The target is a DUF6881 domain-containing protein from Xanthomonadaceae, possibly a single domain of it: MKYVKVKWIHDFLDEPIELYSELDDQLWEKRKIEIYADGRRDFASKAQSSGSAKLSICQLPPSAEISLDPQFIVLPLSAKSFEELWSAAVGRVAK

Its binding site spans strands, loops and a helix, mixing hydrophobic and acidic side chains. The starting binder is a nanobody: DVQLQASGGGSVQAGGSLRLSCVASQNISGAYLWGWYRQVPGSQRERVALILMDRPYYAGSVEGRFTISRDNAKNSIYLQMNNLKPEDSAVYYCRALYRGLYWGQGTQVTVSS

Backbone model:
Amino acid sequence: MKYVKVKWIHDFLDEPIELYSELDDQLWEKRKIEIYADGRRDFASKAQSSGSAKLSICQLPPSAEISLDPQFIVLPLSAKSFEELWSAAVGRVAK
Amino acid sequence: DVQLQASGGGSVQAGGSLRLSCVASQNISGAYLWGWYRQVPGSQRERVALILMDRPYYAGSVEGRFTISRDNAKNSIYLQMNNLKPEDSAVYYCRALYRGLYWGQGTQVTVSS
């Protein structure tokens, strides 16, 4: 699994400002977390979702490509950090 | 290299409608971002409506009035603009992120009261 954080720089109130992705080796999204400016968190996986969050039906491009646009800041993300955010979003204790 | 060509601008009375088109010179169905920005003289370009991978996102000022759509067979996106207001008057630009970052030429939209 690969883990990616994308900060999305915008002034939209109803759009995510941070996008967290758990990806397989072919860059398909397995779990997603969306964080909004007001602190709202939405999540998606095959089994469950909240709000309007949905898994992407497209592969994520390589991080170097996403970073070409300065409105996106791509940051490294550990599996541990992703799991902590996931647990907080779904209200569960991660293993 | 990708070339983007925007069209469909024009003059219309408030309450009217326009449809903008942006055609890419090649298939960019894998684009991370493809969408519309606008600029009023003396201001920064602002986001209007974007498709981020497979999901549309809208600026609050246009939500419910504008609809972005994608037709991959025609290498195109569209912006259907309904219930236009004088505040929507601007030059509209198409932008895509696909193995590079590209802007189209602007198309002028003018809404009179």

All structures and outcomes here are computed predictions, plausible but untested by experiment. Numbering is sequential along each chain, with no antibody scheme, and residues are the binder's unless marked as the target's. Each candidate is made from and compared with the best design so far, called the reference.

Does D54E with A59K strengthen the binder's hold on the target? No, predicted binding stays roughly where it was. In CDR2, D54 lies against target S56 and I57, hydrogen bonding to the latter's backbone. The longer glutamate loses that bond and meets target I57 and C58, while K59 only grazes target F12.

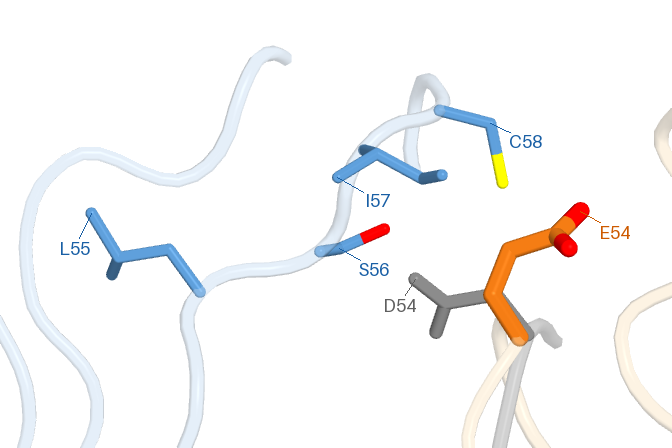
D54E is shown with the old side chain gray, the new one orange, and target L55, S56, I57 and C58 blue. Here and below, any dashes link polar atoms that lie close in one sampled model; the text follows the consensus of the predictions, so the two can differ.

Would you expect D54M to loosen the hold? No, the modelled hold is about unchanged. Methionine still touches target I57 without the hydrogen bond, and R55 settles against target E34. That backbone bond appears dispensable.

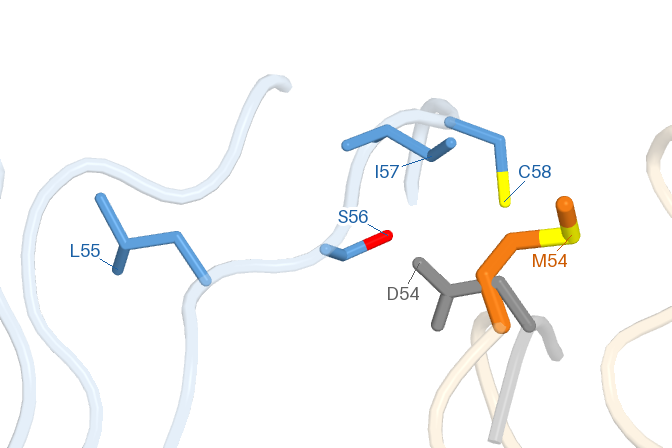
D54M is shown beside target L55 through C58.

Could you say whether the binder attaches better after R99Q? No, it is predicted to attach about as before. This CDR3 position hydrogen bonds to target E65 through its backbone, a link glutamine keeps while adding some packing.

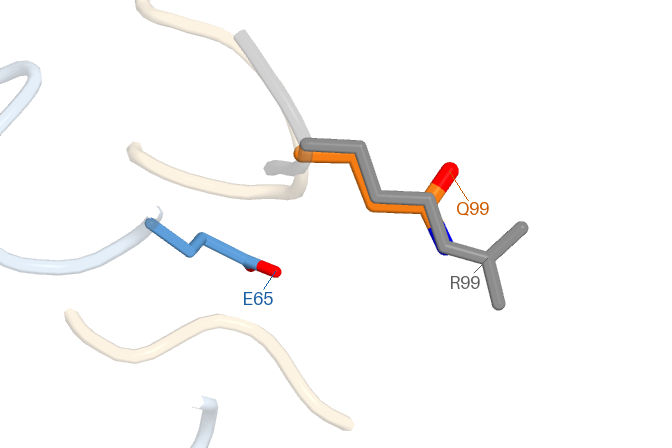
R99Q appears with target E65.

Can you say whether L33S raises binding? In the model it does, and this candidate becomes the reference. Both leucine and serine at this CDR1 position touch target F72. A smaller residue may fit more easily there, though the contacts alone do not explain the gain.

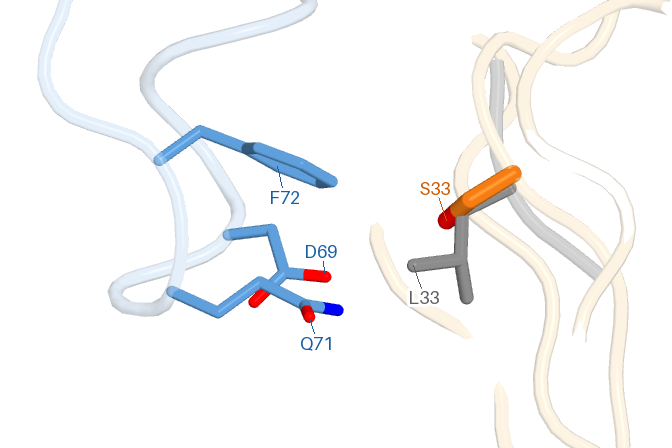
L33S is drawn with target D69, Q71 and F72.

If R95S and L97I were made, would binding suffer? Yes, predicted binding would suffer badly. In the reference's CDR3, R95 forms a salt bridge with target D69, and L97 rests against target I66, D69 and F72. The candidate cannot be placed reliably on the target. Losing the charge, branching closer to the backbone at 97, or both could be responsible.

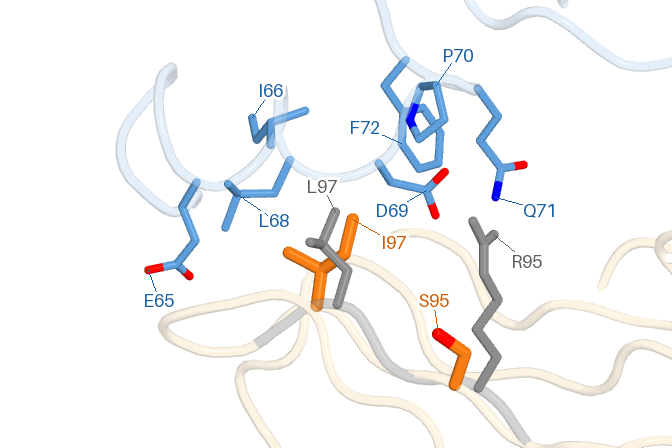
R95S and L97I appear near target I66, D69 and F72.

Is Y32L deleterious to binding? Yes, severely so in the prediction. In CDR1, Y32 sits against a hydrophobic patch of target L60, P61, I66 and F72. Leucine no longer reaches target L60, and the interface shifts: S33 leaves target F72, Y37 loses its hydrogen bond to target Q71, and R47 trades its salt bridge with target E15 for other contacts. The broad ring may help seat the whole binder.

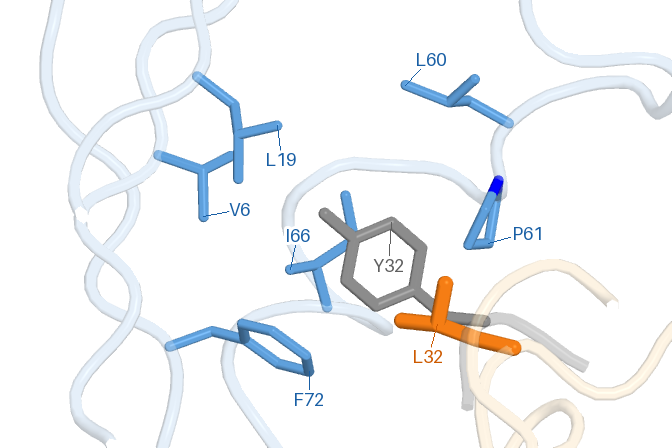
Y32L is shown among target L60, P61, I66 and F72.

Does R99Y strengthen the hold? No, computed binding gets weaker. Like arginine in the reference, tyrosine touches target E65 and bonds to it through the backbone, so the contacts leave the loss unexplained. Charge alone is an unlikely reason, since neutral glutamine is tolerated.

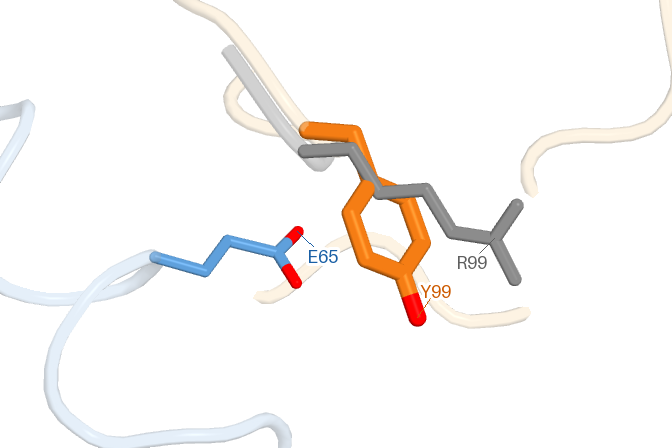
R99Y is drawn beside target E65.

Would you expect S33A with R55K to loosen the hold? No, the pair is predicted to tighten it, and both enter the reference. A33 keeps serine's contact with target F72. In CDR2, K55 preserves arginine's salt bridge to target E34 and hydrogen bonds to target S52, adds packing there, and avoids the close approach to positively charged target K32. Less repulsion or a nonpolar methyl beside the ring could help, but neither change is tested alone.

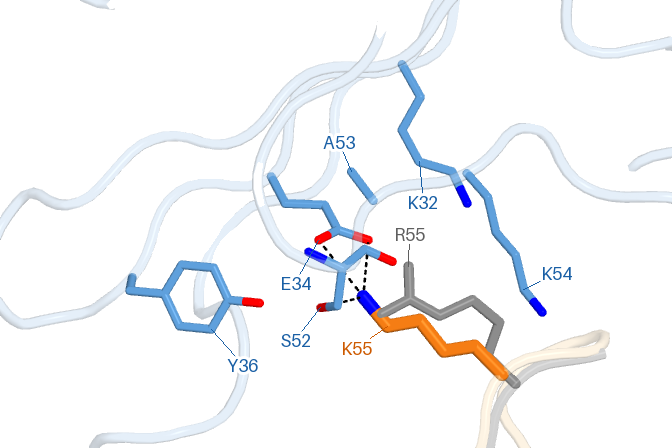
R55K appears with target K32, E34 and S52.

Could you say whether the binder attaches better after Y32H and L101P? No, it is expected to attach far less well. Y32 normally covers target P61, I66 and F72, while L101 in CDR3 touches target D69. No dependable bound arrangement emerges for this candidate. Histidine may be too polar for the patch, or proline may distort the loop.

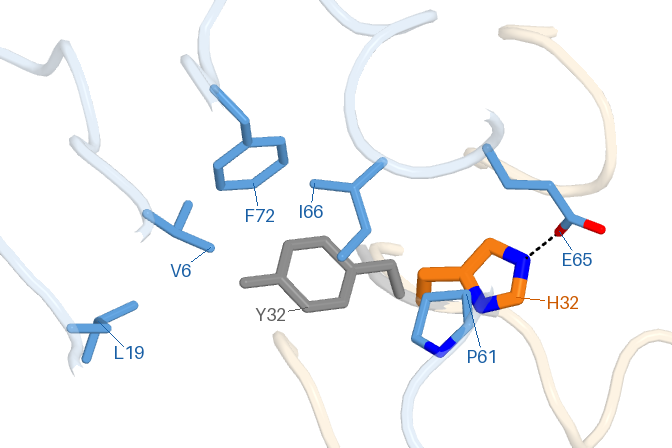
Y32H is shown near target P61, I66 and F72.

Can you say whether K55F with L101K raises binding? It doesn't; it sharply lowers predicted binding. F55 gives up the bonds to target E34 and S52 and lies along target K54, L55 and S56. K101 keeps contact with target D69 and adds target L68, while R47 loses its salt bridge to target E15. The lost polar bonds are a plausible cause, although the two changes cannot be separated.

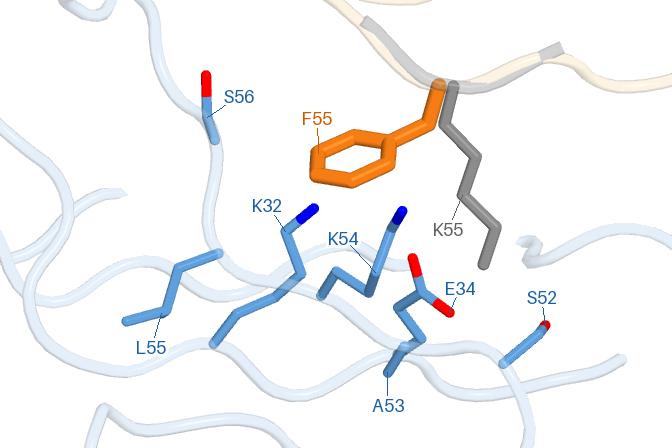
K55F is drawn with target E34, S52, K54, L55 and S56.

If Y57F and Y98Q were made, would binding suffer? Yes, modelled binding would suffer. In CDR2, F57 retains tyrosine's contacts with target W8, E15 and P16, and position 98 in CDR3 only brushes target E65 either way. These contacts do not reveal which change hurts, or why.

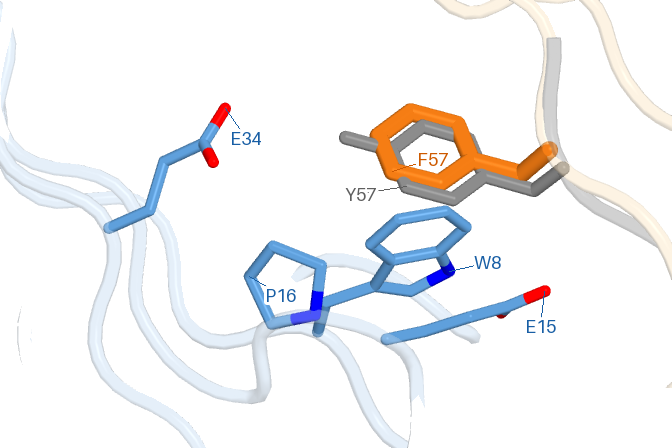
Y57F appears beside target W8, E15 and P16.

Is Y32T deleterious to binding? Yes, the predicted loss is large. Threonine keeps target P61 and hydrogen bonds to target E65, but no longer touches target I66 or F72. A33, R47 and L50 also lose contacts with target F72, E15 and W8, respectively. A new hydrogen bond seems a poor substitute for the ring's hydrophobic coverage.

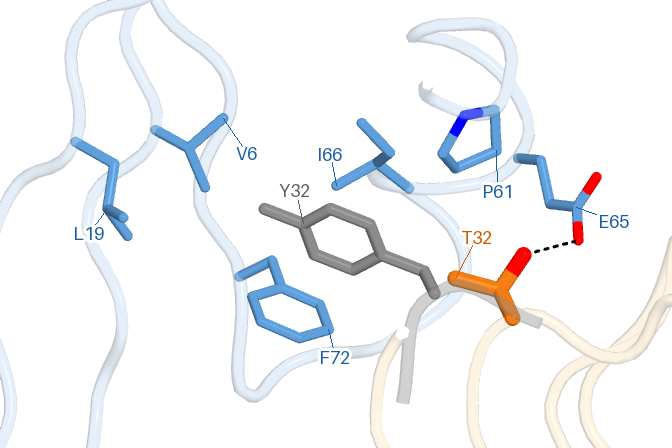
Y32T is shown with target P61, E65, I66 and F72.

Does Y57W strengthen the hold? No, computed binding stays roughly level. Tryptophan meets target W8, E15 and P16 just as tyrosine does, and D54 gains a hydrogen bond to target S56. There seems to be room for a larger ring, but the reference keeps Y57.

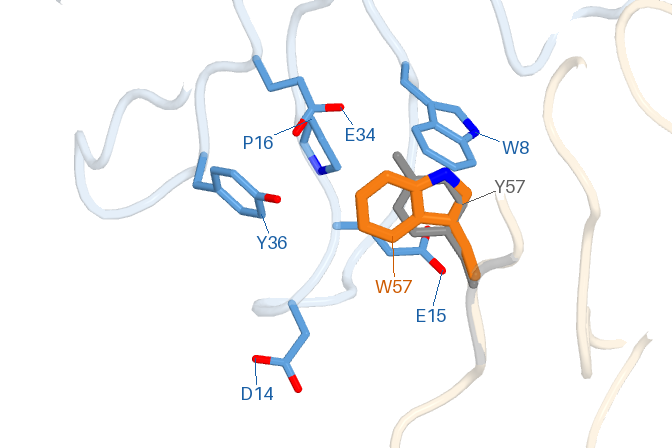
Y57W is drawn near target W8, E15 and P16.

Would you expect Y58G to loosen the hold? No, it tightens the predicted hold and joins the reference. This CDR2 tyrosine only skims target D14 and E15, and glycine just grazes the latter. The gains appear nearby: the G60 backbone hydrogen bonds to target D14, S61 meets target F12, and D54 bonds to target S56. Removing the ring may let this stretch settle closer.

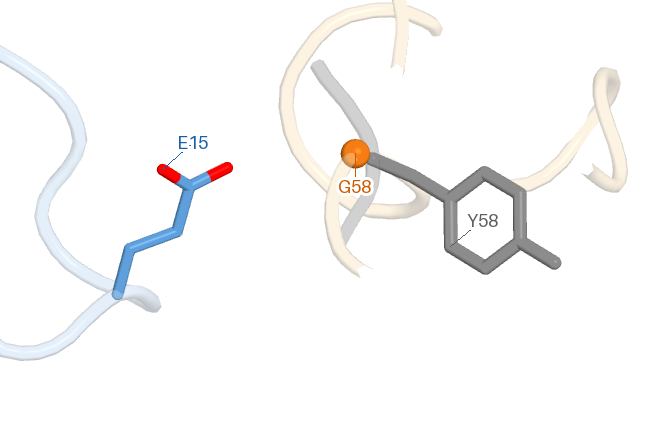
Y58G appears beside target E15.

Could you say whether the binder attaches better after Y32D and K55R? No, it attaches much less well in the model. D32 keeps target P61 but loses target L60, I66 and F72, and puts a negative charge near target E65. R55 retains the salt bridge to target E34 but again approaches target K32. Both may contribute, though the earlier changes at 32 point toward the aspartate.

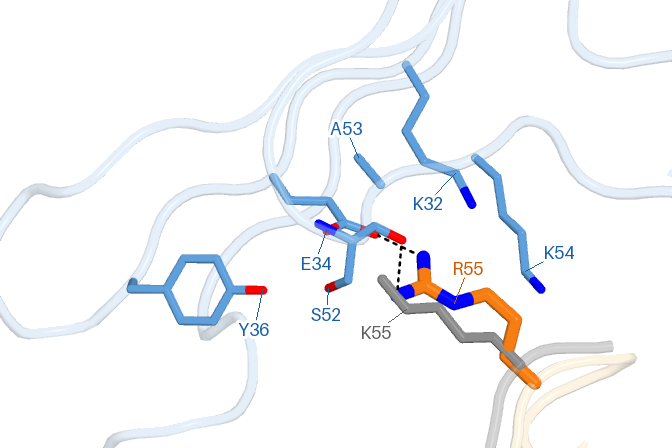
K55R is shown with target K32, E34 and S52.

Can you say whether R95K raises binding? It doesn't; predicted binding is essentially flat, and R95 stays. Lysine preserves the salt bridge to target D69, while L97 gains contact with target L68. Either positive side chain appears to serve.

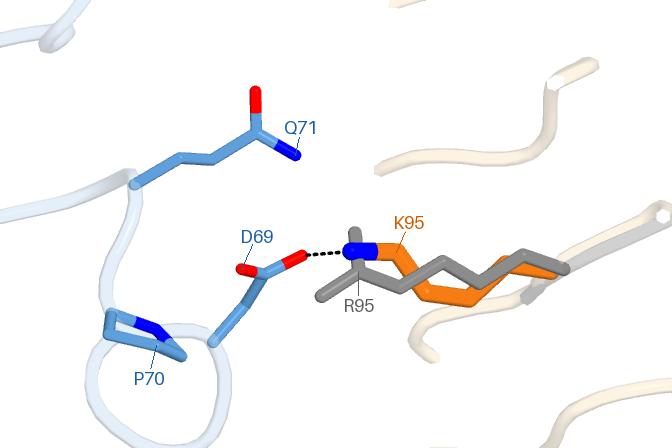
R95K is drawn beside target D69, P70 and Q71.

The best design carries L33A, R55K and Y58G, and is predicted to bind far better than the start, with a confidently modelled interface: DVQLQASGGGSVQAGGSLRLSCVASQNISGAYAWGWYRQVPGSQRERVALILMDKPYGAGSVEGRFTISRDNAKNSIYLQMNNLKPEDSAVYYCRALYRGLYWGQGTQVTVSS

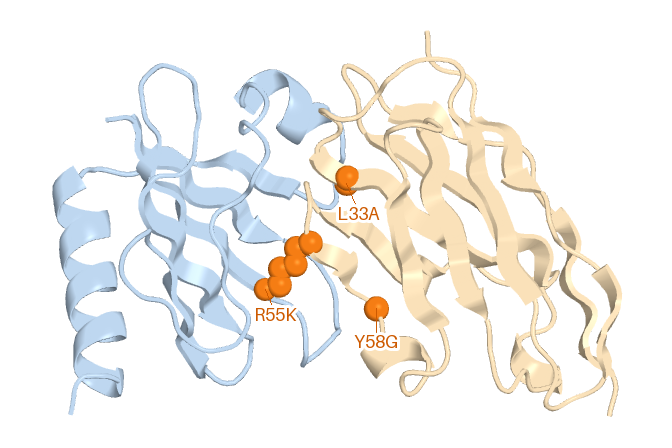
The whole final complex shows the target in pale blue and the binder in pale orange, with side chains that differ from the start as orange spheres.

For this target, the predictions favor hydrophobic contact supported by matched charges. Y32 covers the patch around target P61, I66 and F72, with L97 sharing that surface and a small residue, alanine or serine, preferred at 33. L50, L52 and Y57 gather around target W8, and tryptophan also serves at 57. Positive side chains meet the target's acids: R47 at target E15, lysine at 55 for target E34, and arginine or lysine at 95 for target D69. Glycine is favored over tyrosine at 58, while 54 tolerates glutamate or methionine, and 99 accepts glutamine.

The predictions argue against smaller or charged replacements for Y32, and against tyrosine at 99. They also disfavor R95S with L97I, K55F with L101K, and Y57F with Y98Q, without showing which member of each pair is responsible.